# An antibody against an iron-sulfur cluster assembly protein, one mutation at a time

Picture a stretch of exposed beta strands, a loop curling between two of them, and the edge of a helix off to one side. That was the surface our antibody Fv covered on its target, an iron-sulfur cluster assembly protein from Bacteroidota.

The target sequence: MIQPVELTPKALEEVRHIMAHKNIPEGYGLRIGVKGGGCGGVSYMLGFDKPKEGDLQYQLEGVPVLVEKRHTMYLLGLQVDFHESADARGFMFVNPAAAAEKAGE

The starting antibody: VH: QVQLVQSGAEVKKPGASVKVSCKASGYNVSDYFMSWVRQAPGQGIEWMGWIFSKKGAENYAQKVQGRVTMTTDRSTSTAYMDLRSLRSDDTAVYYCARIMSEFRSSEKKKPGKSVWGQGTTVTVSS VL: DVVMTQSPLSLPVTLGQPASISCRSSQSLLDLLGEDNLNWFQQRPGQSPRRLIYKVSNRDSGVPDRFSGSGSGTDFTLKISRVEAEDVGFYYCMQYVGMQGTFGGGTKVEIK

Folding the sequences together gives this model.
């Protein structure tokens, strides 16, 4: 089974922390998805949700992940990372292939 | 010292595109978040998005999603904001800014000072 | 989508007197680690904006101690204890929930 989206170690740790401490219902997983899809691309989304028909379901080091099958083409090769700074924090979608190209310049 | 210098004013017709540049001295734009905001005449500040080329990451405001592309060029240390399918309500002063830090808040480090470009006036009129 | 609402829209003040600006968010800004990520920016006439306050109450480097921020959750306040002539301009609250930025509508501070 293809796992379209990976999480960095930092992102996995934060998801586990949230699931352990923030009253996420039993049977919920991390939903990774997109919205939009017109000219110029899509927006990426994260949330906690229960499984639905049409989901790909997989585990990342004990974290259940849910991705609608229709969304997989937009997510392949991306990672979810977690950013922390004094003025902002949150999950972000990173593209390791694009990062590698910029490092090579 | 860290500076951001933007390209000059632009006058465009509806339906055209504009590409604003933002050149950094004192650091490389590809290594840090670069945010873009705009301010329409007599209005407040509106967030447009950010790019973080080091991680291959970007995020755009919903209002401009699909019409905006943000890029950086490491060799010139220049960030670009390309806004397409211009409308009259895109008339604004556009700013680039480094206002997000990579330092973790859990490490209790102070962020660096915010750094802003001087602004680029884009006028869209028929 | 987070909406940031500021009040008042316009704030005429007398030099040397205090000023207070309110910012309310449509949803709690308290993140899952228990921190509010709300910032305040100043834009003097004819200038680019600058950050004054980060993480609710922390003054940026070089910001005078007459500026202070407070609040949590959905309600936040910027105070100027003694307004000086150089404080004229626009003030904006700003947040990054989900790494998406949103500015408040702005408050114009002017001298009577």
């Amino acid at each position: 089974m293809i796992q379209p989206v990976e999480l960095t170690p930092k992102a996995l740790e934060e998801v586990r922390h949230i699931m352990a401490h923030k009253n996420i219902p039993e049977g919920y997983g991390l939903r990774i998805g997109v919205k939009g899809g017109g000219c110029g691309g899509v927006s990426y989304m994260l949330g906690f949700d229960k499984p639905k028909e049409g989901d790909l379901q997989y585990q990342l080091e004990g974290v259940p992940v849910l991705v609608e099958k229709r969304h997989t083409m937009y997510l392949l090769g991306l990672q979810v990372d977690f950013h922390e700074s004094a003025d902002a924090r949150g999950f972000m979608f990173v593209n390791p292939a694009a990062a590698a190209e910029k490092a090579g310049e | 010292q860290v500076q951001l210098v933007q390209s000059g004013a632009e006058v465009k017709k509806p339906g055209a595109s504009v590409k604003v540049s933002c050149k950094a001295s004192g650091y490389n734009v590809s290594d840090y978040f670069m945010s873009w905001v705009r301010q329409a005449p007599g209005q407040g500040i509106e967030w447009m998005g950010w790019i973080f080329s080091k991680k291959g990451a970007e995020n755009y405001a919903q209002k401009v999603q699909g019409r905006v592309t943000m890029t950086t060029d490491r060799s010139t240390s220049t960030a670009y904001m390309d806004l397409r399918s211009l409308r009259s309500d895109d008339t604004a002063v556009y700013y680039c800014a480094r206002i997000m830090s990579e330092f973790r808040s859990s490490e209790k480090k102070k962020p660096g000072k915010s750094v802003w470009g001087q602004g680029t006036t884009v006028t869209v009129s028929s | 989508d987070v909406v940031m609402t500021q009040s008042p829209l316009s704030l005429p003040v007398t030099l040397g007197q205090p000023a207070s600006i309110s910012c309310r968010s449509s949803q709690s800004l308290l993140d899952l680690l228990g921190e509010d990520n709300l910032n305040w920016f100043q834009q003097r006439p004819g200038q680019s904006p600058r950050r004054l306050i980060y993480k609710v109450s922390n003054r940026d480097s070089g910001v005078p101690d007459r500026f202070s921020g407070s609040g949590s959750g959905t309600d936040f306040t910027l105070k100027i204890s003694r307004v000086e002539a150089e404080d004229v301009g626009f003030y904006y609250c700003m947040q990054y929930v989900g790494m998406q930025g949103t500015f408040g509508g702005g408050t114009k501070v002017e001298i009577k």

Structures and outcomes alike were computed rather than measured, with each mutation judged by comparing predicted interfaces. Numbering runs sequentially along each chain, without an antibody scheme. I'll label antibody residues heavy or light, so any other residue is the target's.

At the start, heavy-chain aromatic rings gathered around Met92, while heavy CDR3 and the light chain held the loop from Ser85 to Ala88. Each mutant was made from, and compared with, the best design so far, which I'll call the template.

## Heavy G56L

We begin in heavy CDR2 with G56L, which ranked far lower than the template. The glycine had formed a backbone-to-backbone hydrogen bond with Asn95. With leucine, the antibody could not be placed reliably, so I have no new contacts to describe. Perhaps that close approach left little room for a side chain, or needed glycine's backbone freedom.

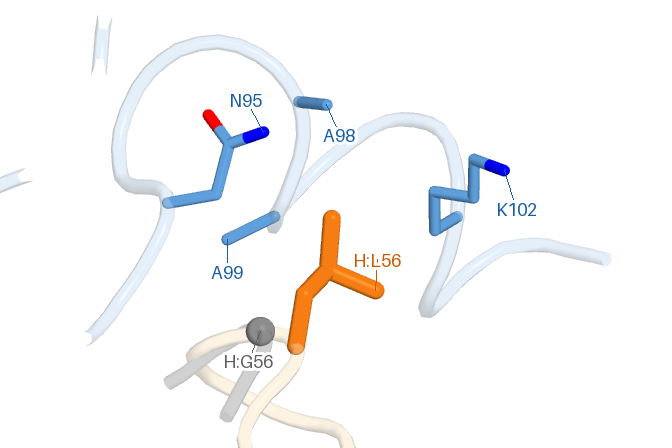
Heavy G56L near Asn95, Ala98, Ala99 and Lys102, with the old residue gray, the new one orange and the target's residues blue. The close-ups each come from a single predicted structure, whose polar contacts are dashed; the discussion ignores those that don't recur across predictions.

## Heavy S53E

In the same loop, heavy S53E left the ranking about level. The serine had rested against Lys102, so you might have expected a salt bridge from glutamate, but it found no lasting partner. Meanwhile, Met92 lost contact with heavy Phe52 and picked up heavy Lys55. The template stayed as it was.

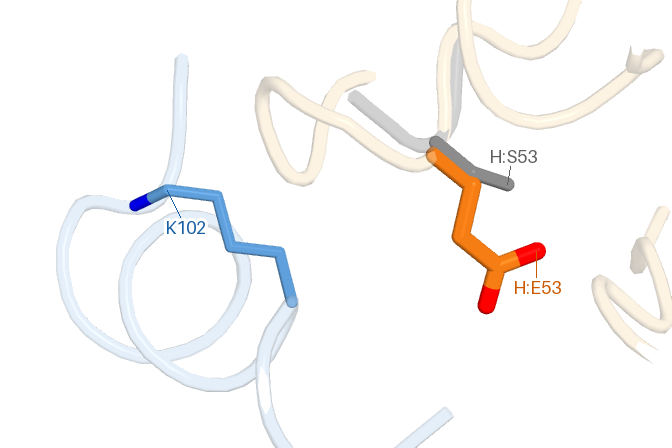
Heavy S53E beside the target's Lys102.

## Heavy M100R

Moving to heavy CDR3, M100R ranked lower. The methionine had only grazed Asp87 and Ala88, and arginine made no consistent contact, despite the nearby acid. Those contacts did little to explain the drop.

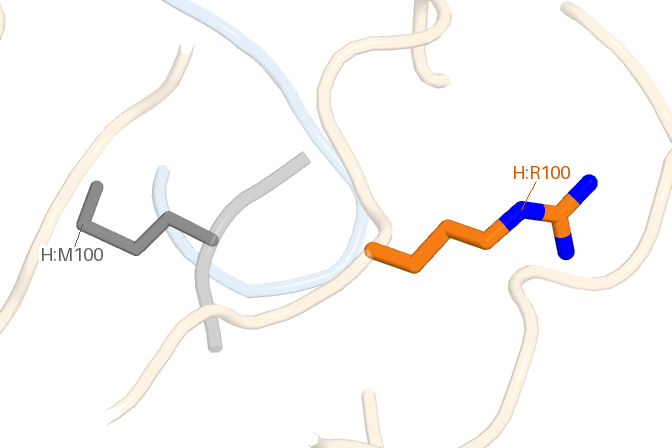
Heavy M100R, with the old antibody overlaid on the new pose and no target residue near enough to draw.

## Heavy G56Q

Back in heavy CDR2, G56Q lowered the ranking. Glutamine brushed Val94, Asn95 and Ala99, but the glycine's hydrogen bond to Asn95 was gone, as was the neighboring backbone bond from heavy Lys55. The added side chain seemed to disturb the pairing of the backbones.

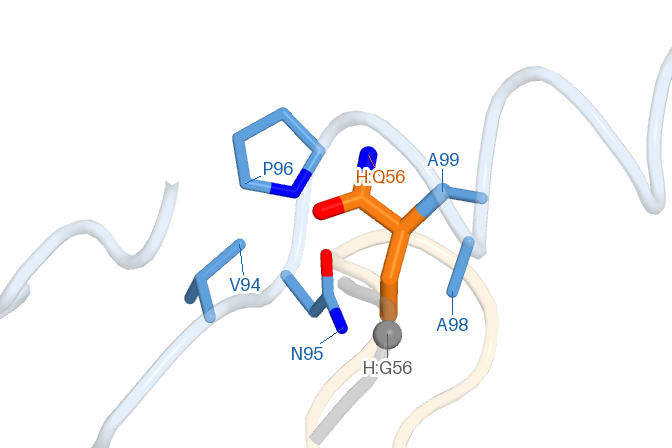
Heavy G56Q with Val94, Asn95, Pro96, Ala98 and Ala99.

## Heavy F33W

The F33W mutant, with a larger ring in heavy CDR1, ranked below the template. Tryptophan lay against His83 and Met92, just as phenylalanine had. Around it, heavy Phe52 lost Met92 and light Met99 reached Ala88. My reading is that the extra bulk may have unsettled a closely fitted aromatic cluster.

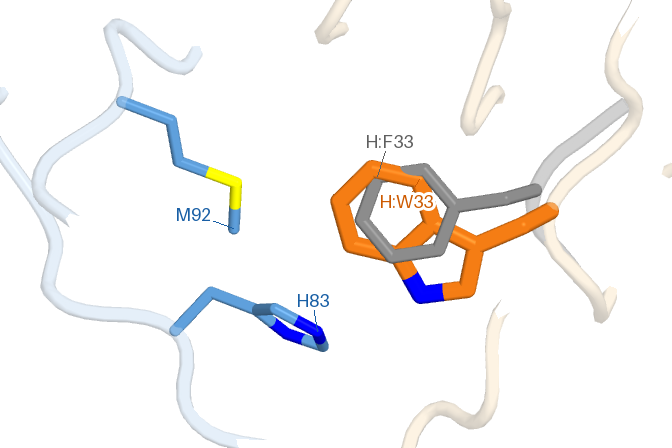
Heavy F33W next to His83 and Met92.

## Heavy E102P

With E102P in heavy CDR3, the design ranked higher and became the new template. Glutamate had skimmed His83, Glu84 and Ser85, and proline skimmed only His83.

The larger changes happened elsewhere. Backbone hydrogen bonds appeared between heavy Ser105 and Glu84, and between heavy Ser53 and Ala100. Against that, heavy Asp31 approached the like-charged Glu101, and packing was lost between heavy Arg74 and Glu105 and between light Tyr96 and Ala88. Proline may have steadied the loop, or removing a negative charge near Glu84 may have helped. This mutant could not separate those ideas.

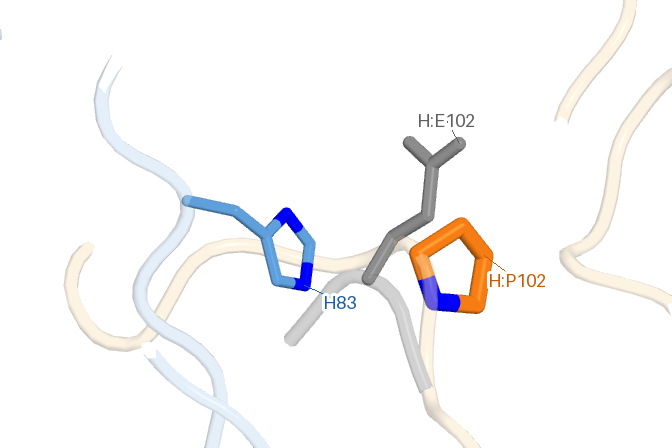
Heavy E102P alongside His83.

## Heavy F33Y

On the proline-bearing template, heavy F33Y ranked far lower. The CDR1 ring kept its contacts with His83 and Met92 and even added a hydrogen bond to His83, while light Met99 gained Met92. But the backbone hydrogen bonds from heavy Ser101 to His83 and Ser85 disappeared. Accommodating the hydroxyl may have disturbed heavy CDR3. Together with tryptophan, this suggested a site suited to nothing larger than phenylalanine.

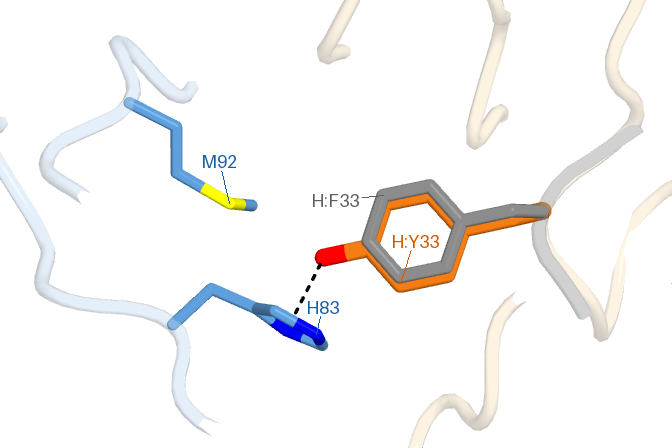
Heavy F33Y with His83 and Met92.

## Heavy G56I

A branched side chain in heavy CDR2, G56I, sent the ranking much lower. Isoleucine pressed against Asn95, Ala98 and Ala99, but glycine's backbone bond to Asn95 was lost. So were the heavy Ser53 bond to Ala100 and the heavy Ala57 contact with Val94. New packing apparently could not replace the backbone fit that glycine allowed.

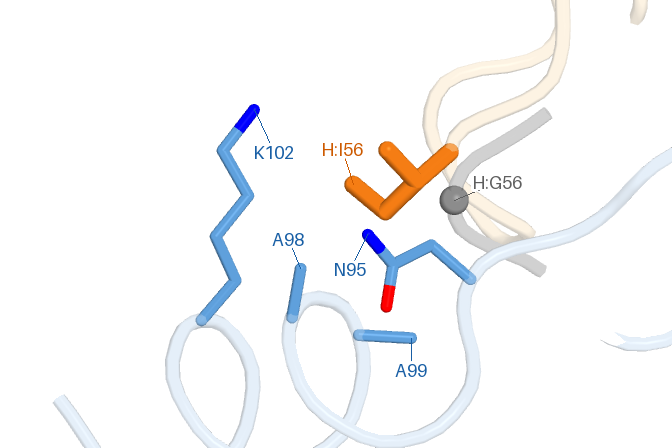
Heavy G56I among Asn95, Ala98, Ala99 and Lys102.

## Heavy F52T

Heavy F52T, which shrank a CDR2 side chain, ranked lower. Phenylalanine had leaned on Met92, whereas threonine had no stable hold on the target. Aromatic rings pack well against methionine, so that loss was a plausible cause. The change spread further, though: light Asp31 lost its salt bridge with Arg89, and light Leu33 gained Phe91.

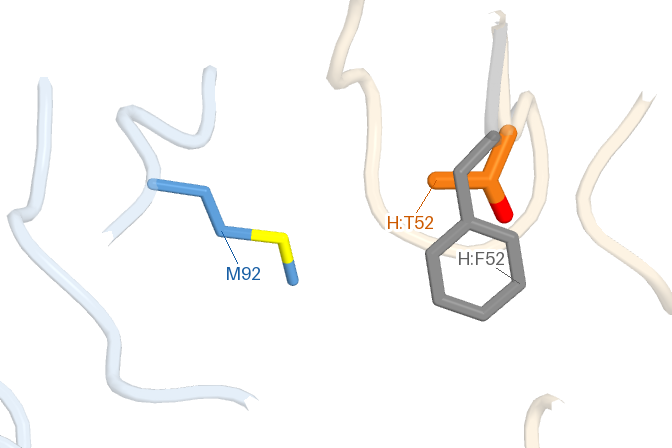
Heavy F52T and the target's Met92.

## Light L32Q

Over in light CDR1, L32Q made essentially no difference to the ranking and was not kept. Glutamine sat against the helical Ile18 as leucine had, although a backbone hydrogen bond to Lys22 went missing and light Leu33 left His17. This edge of the interface appeared to tolerate a polar side chain.

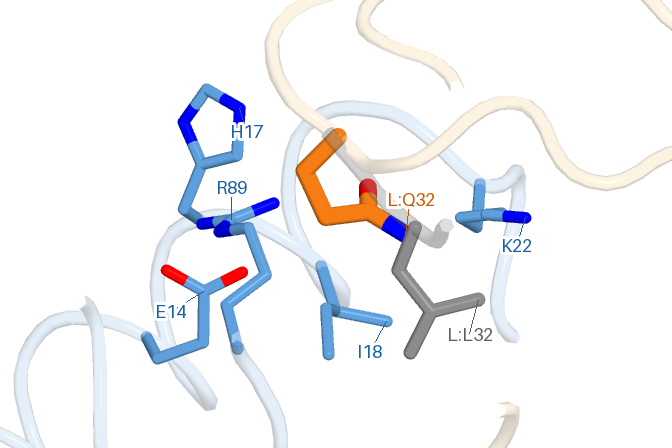
Light L32Q near Glu14, His17, Ile18, Lys22 and Arg89, with the old antibody overlaid on the new pose.

## Light Y96F

Removing a hydroxyl in light CDR3, Y96F, gave a higher-ranking mutant, which took over as the template. Tyrosine had made only glancing contact with Arg89, but phenylalanine settled onto Ala88. Light Met99 gained Ala88 and Met92, and light Lys55 hydrogen-bonded to the Ala86 backbone, while heavy Ala57 lost Val94 and light Leu33 lost His17. A wholly nonpolar ring probably fitted better against alanine's methyl group.

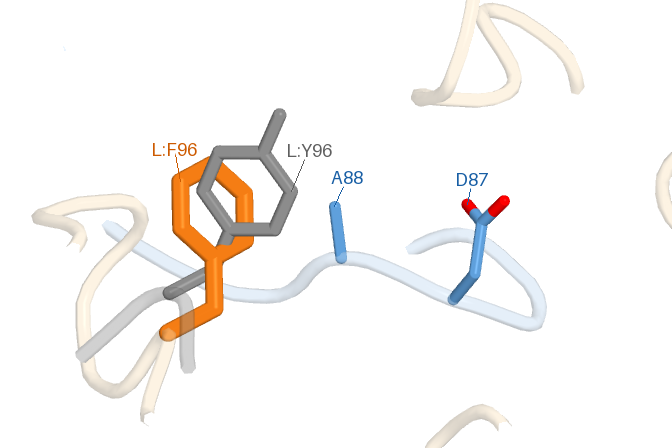
Light Y96F beside Asp87 and Ala88.

## Light F96I

At that same position, light F96I ranked lower, so phenylalanine stayed. Isoleucine kept no dependable contact with the target, and Ala88 lost light Met99 as well as the ring. Being hydrophobic seemed insufficient without the ring's reach and flat shape.

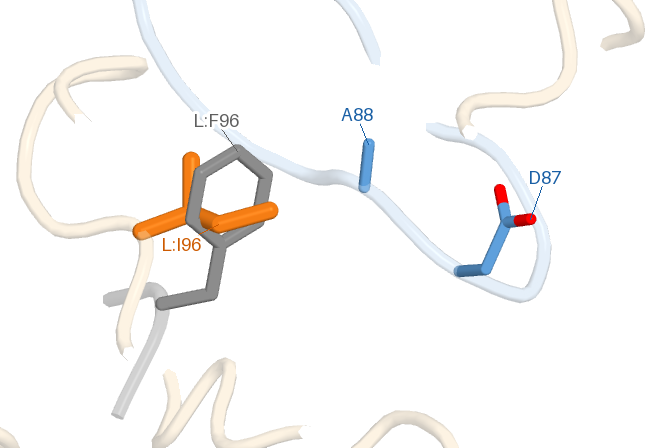
Light F96I beside Asp87 and Ala88.

## Light L32I

The ranking held roughly steady with L32I in light CDR1, and the template was unchanged. Isoleucine gave up leucine's contact with Ile18, while light Leu33 found Phe82. Either the Ile18 contact mattered little, or the neighbor compensated.

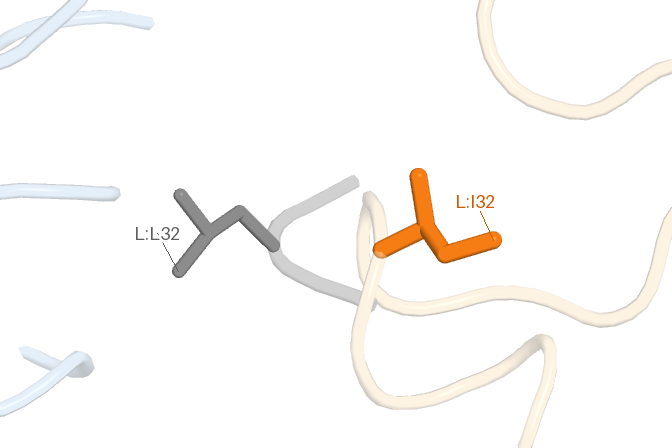
Light L32I, with the old antibody superimposed on the new pose and no target residue within drawing distance.

## Heavy R104G

Heavy R104G removed an entire CDR3 side chain and ranked about the same, so it was not carried forward. Arginine had lightly touched Glu84 and Ser85, and glycine just reached His83. Heavy Ser105 lost its hydrogen bonds to Glu84 and Ser85, and heavy Ser101 its bond to His83. In exchange, heavy Ser101 added a bond to Asp87, and heavy Phe103 met His83 and Met92. The loop apparently traded one set of contacts for a comparable one.

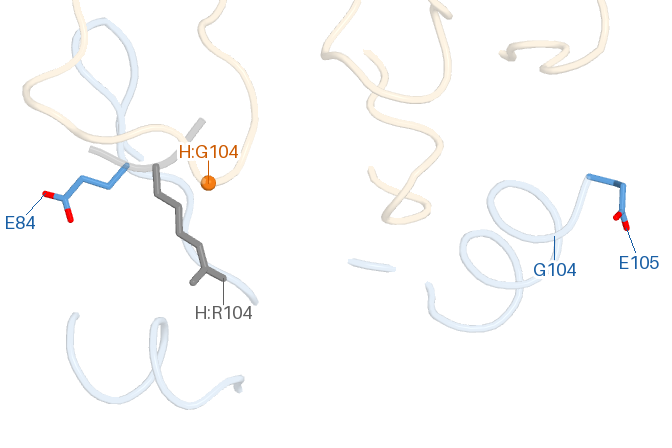
Heavy R104G with the target's own Glu84, Gly104 and Glu105.

## What this target wanted from a binder

The best design carried heavy E102P and light Y96F. It ranked far higher than the start, and its interface was predicted with confidence.

Its sequence: VH: QVQLVQSGAEVKKPGASVKVSCKASGYNVSDYFMSWVRQAPGQGIEWMGWIFSKKGAENYAQKVQGRVTMTTDRSTSTAYMDLRSLRSDDTAVYYCARIMSPFRSSEKKKPGKSVWGQGTTVTVSS VL: DVVMTQSPLSLPVTLGQPASISCRSSQSLLDLLGEDNLNWFQQRPGQSPRRLIYKVSNRDSGVPDRFSGSGSGTDFTLKISRVEAEDVGFYYCMQFVGMQGTFGGGTKVEIK

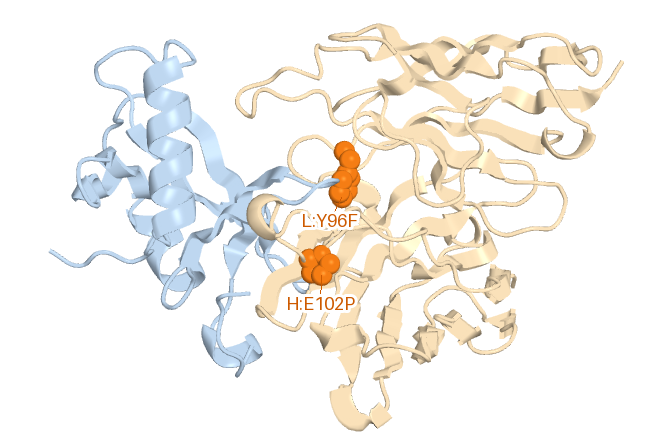
The whole final complex, with the target pale blue, the antibody pale orange and the side chains changed from the start as orange spheres.

So what should you take home? Over His83 and Met92, the predictions favored an aromatic cluster, with phenylalanine at heavy 33 and 52 beside the untested heavy Trp50. Against the Asn95 backbone, they favored glycine at heavy 56 over every replacement tried.

Around the target's loop, they preferred proline to glutamate at heavy 102, methionine to arginine at heavy 100, and phenylalanine at light 96, on Ala88. Modelled salt bridges from heavy Lys55 to Asp81 and from light Arg51 to Asp87 appeared in both the starting and final designs, though neither was probed. Heavy 53, heavy 104 and light 32 tolerated the mutations tried without gaining from them.

The predictions argued against adding a large side chain at heavy 56, enlarging the ring at heavy 33, removing the ring at heavy 52 or light 96, and carrying a ring hydroxyl at heavy 33 or light 96. Above all, they favored well-fitted nonpolar rings, with room left for the backbones to meet.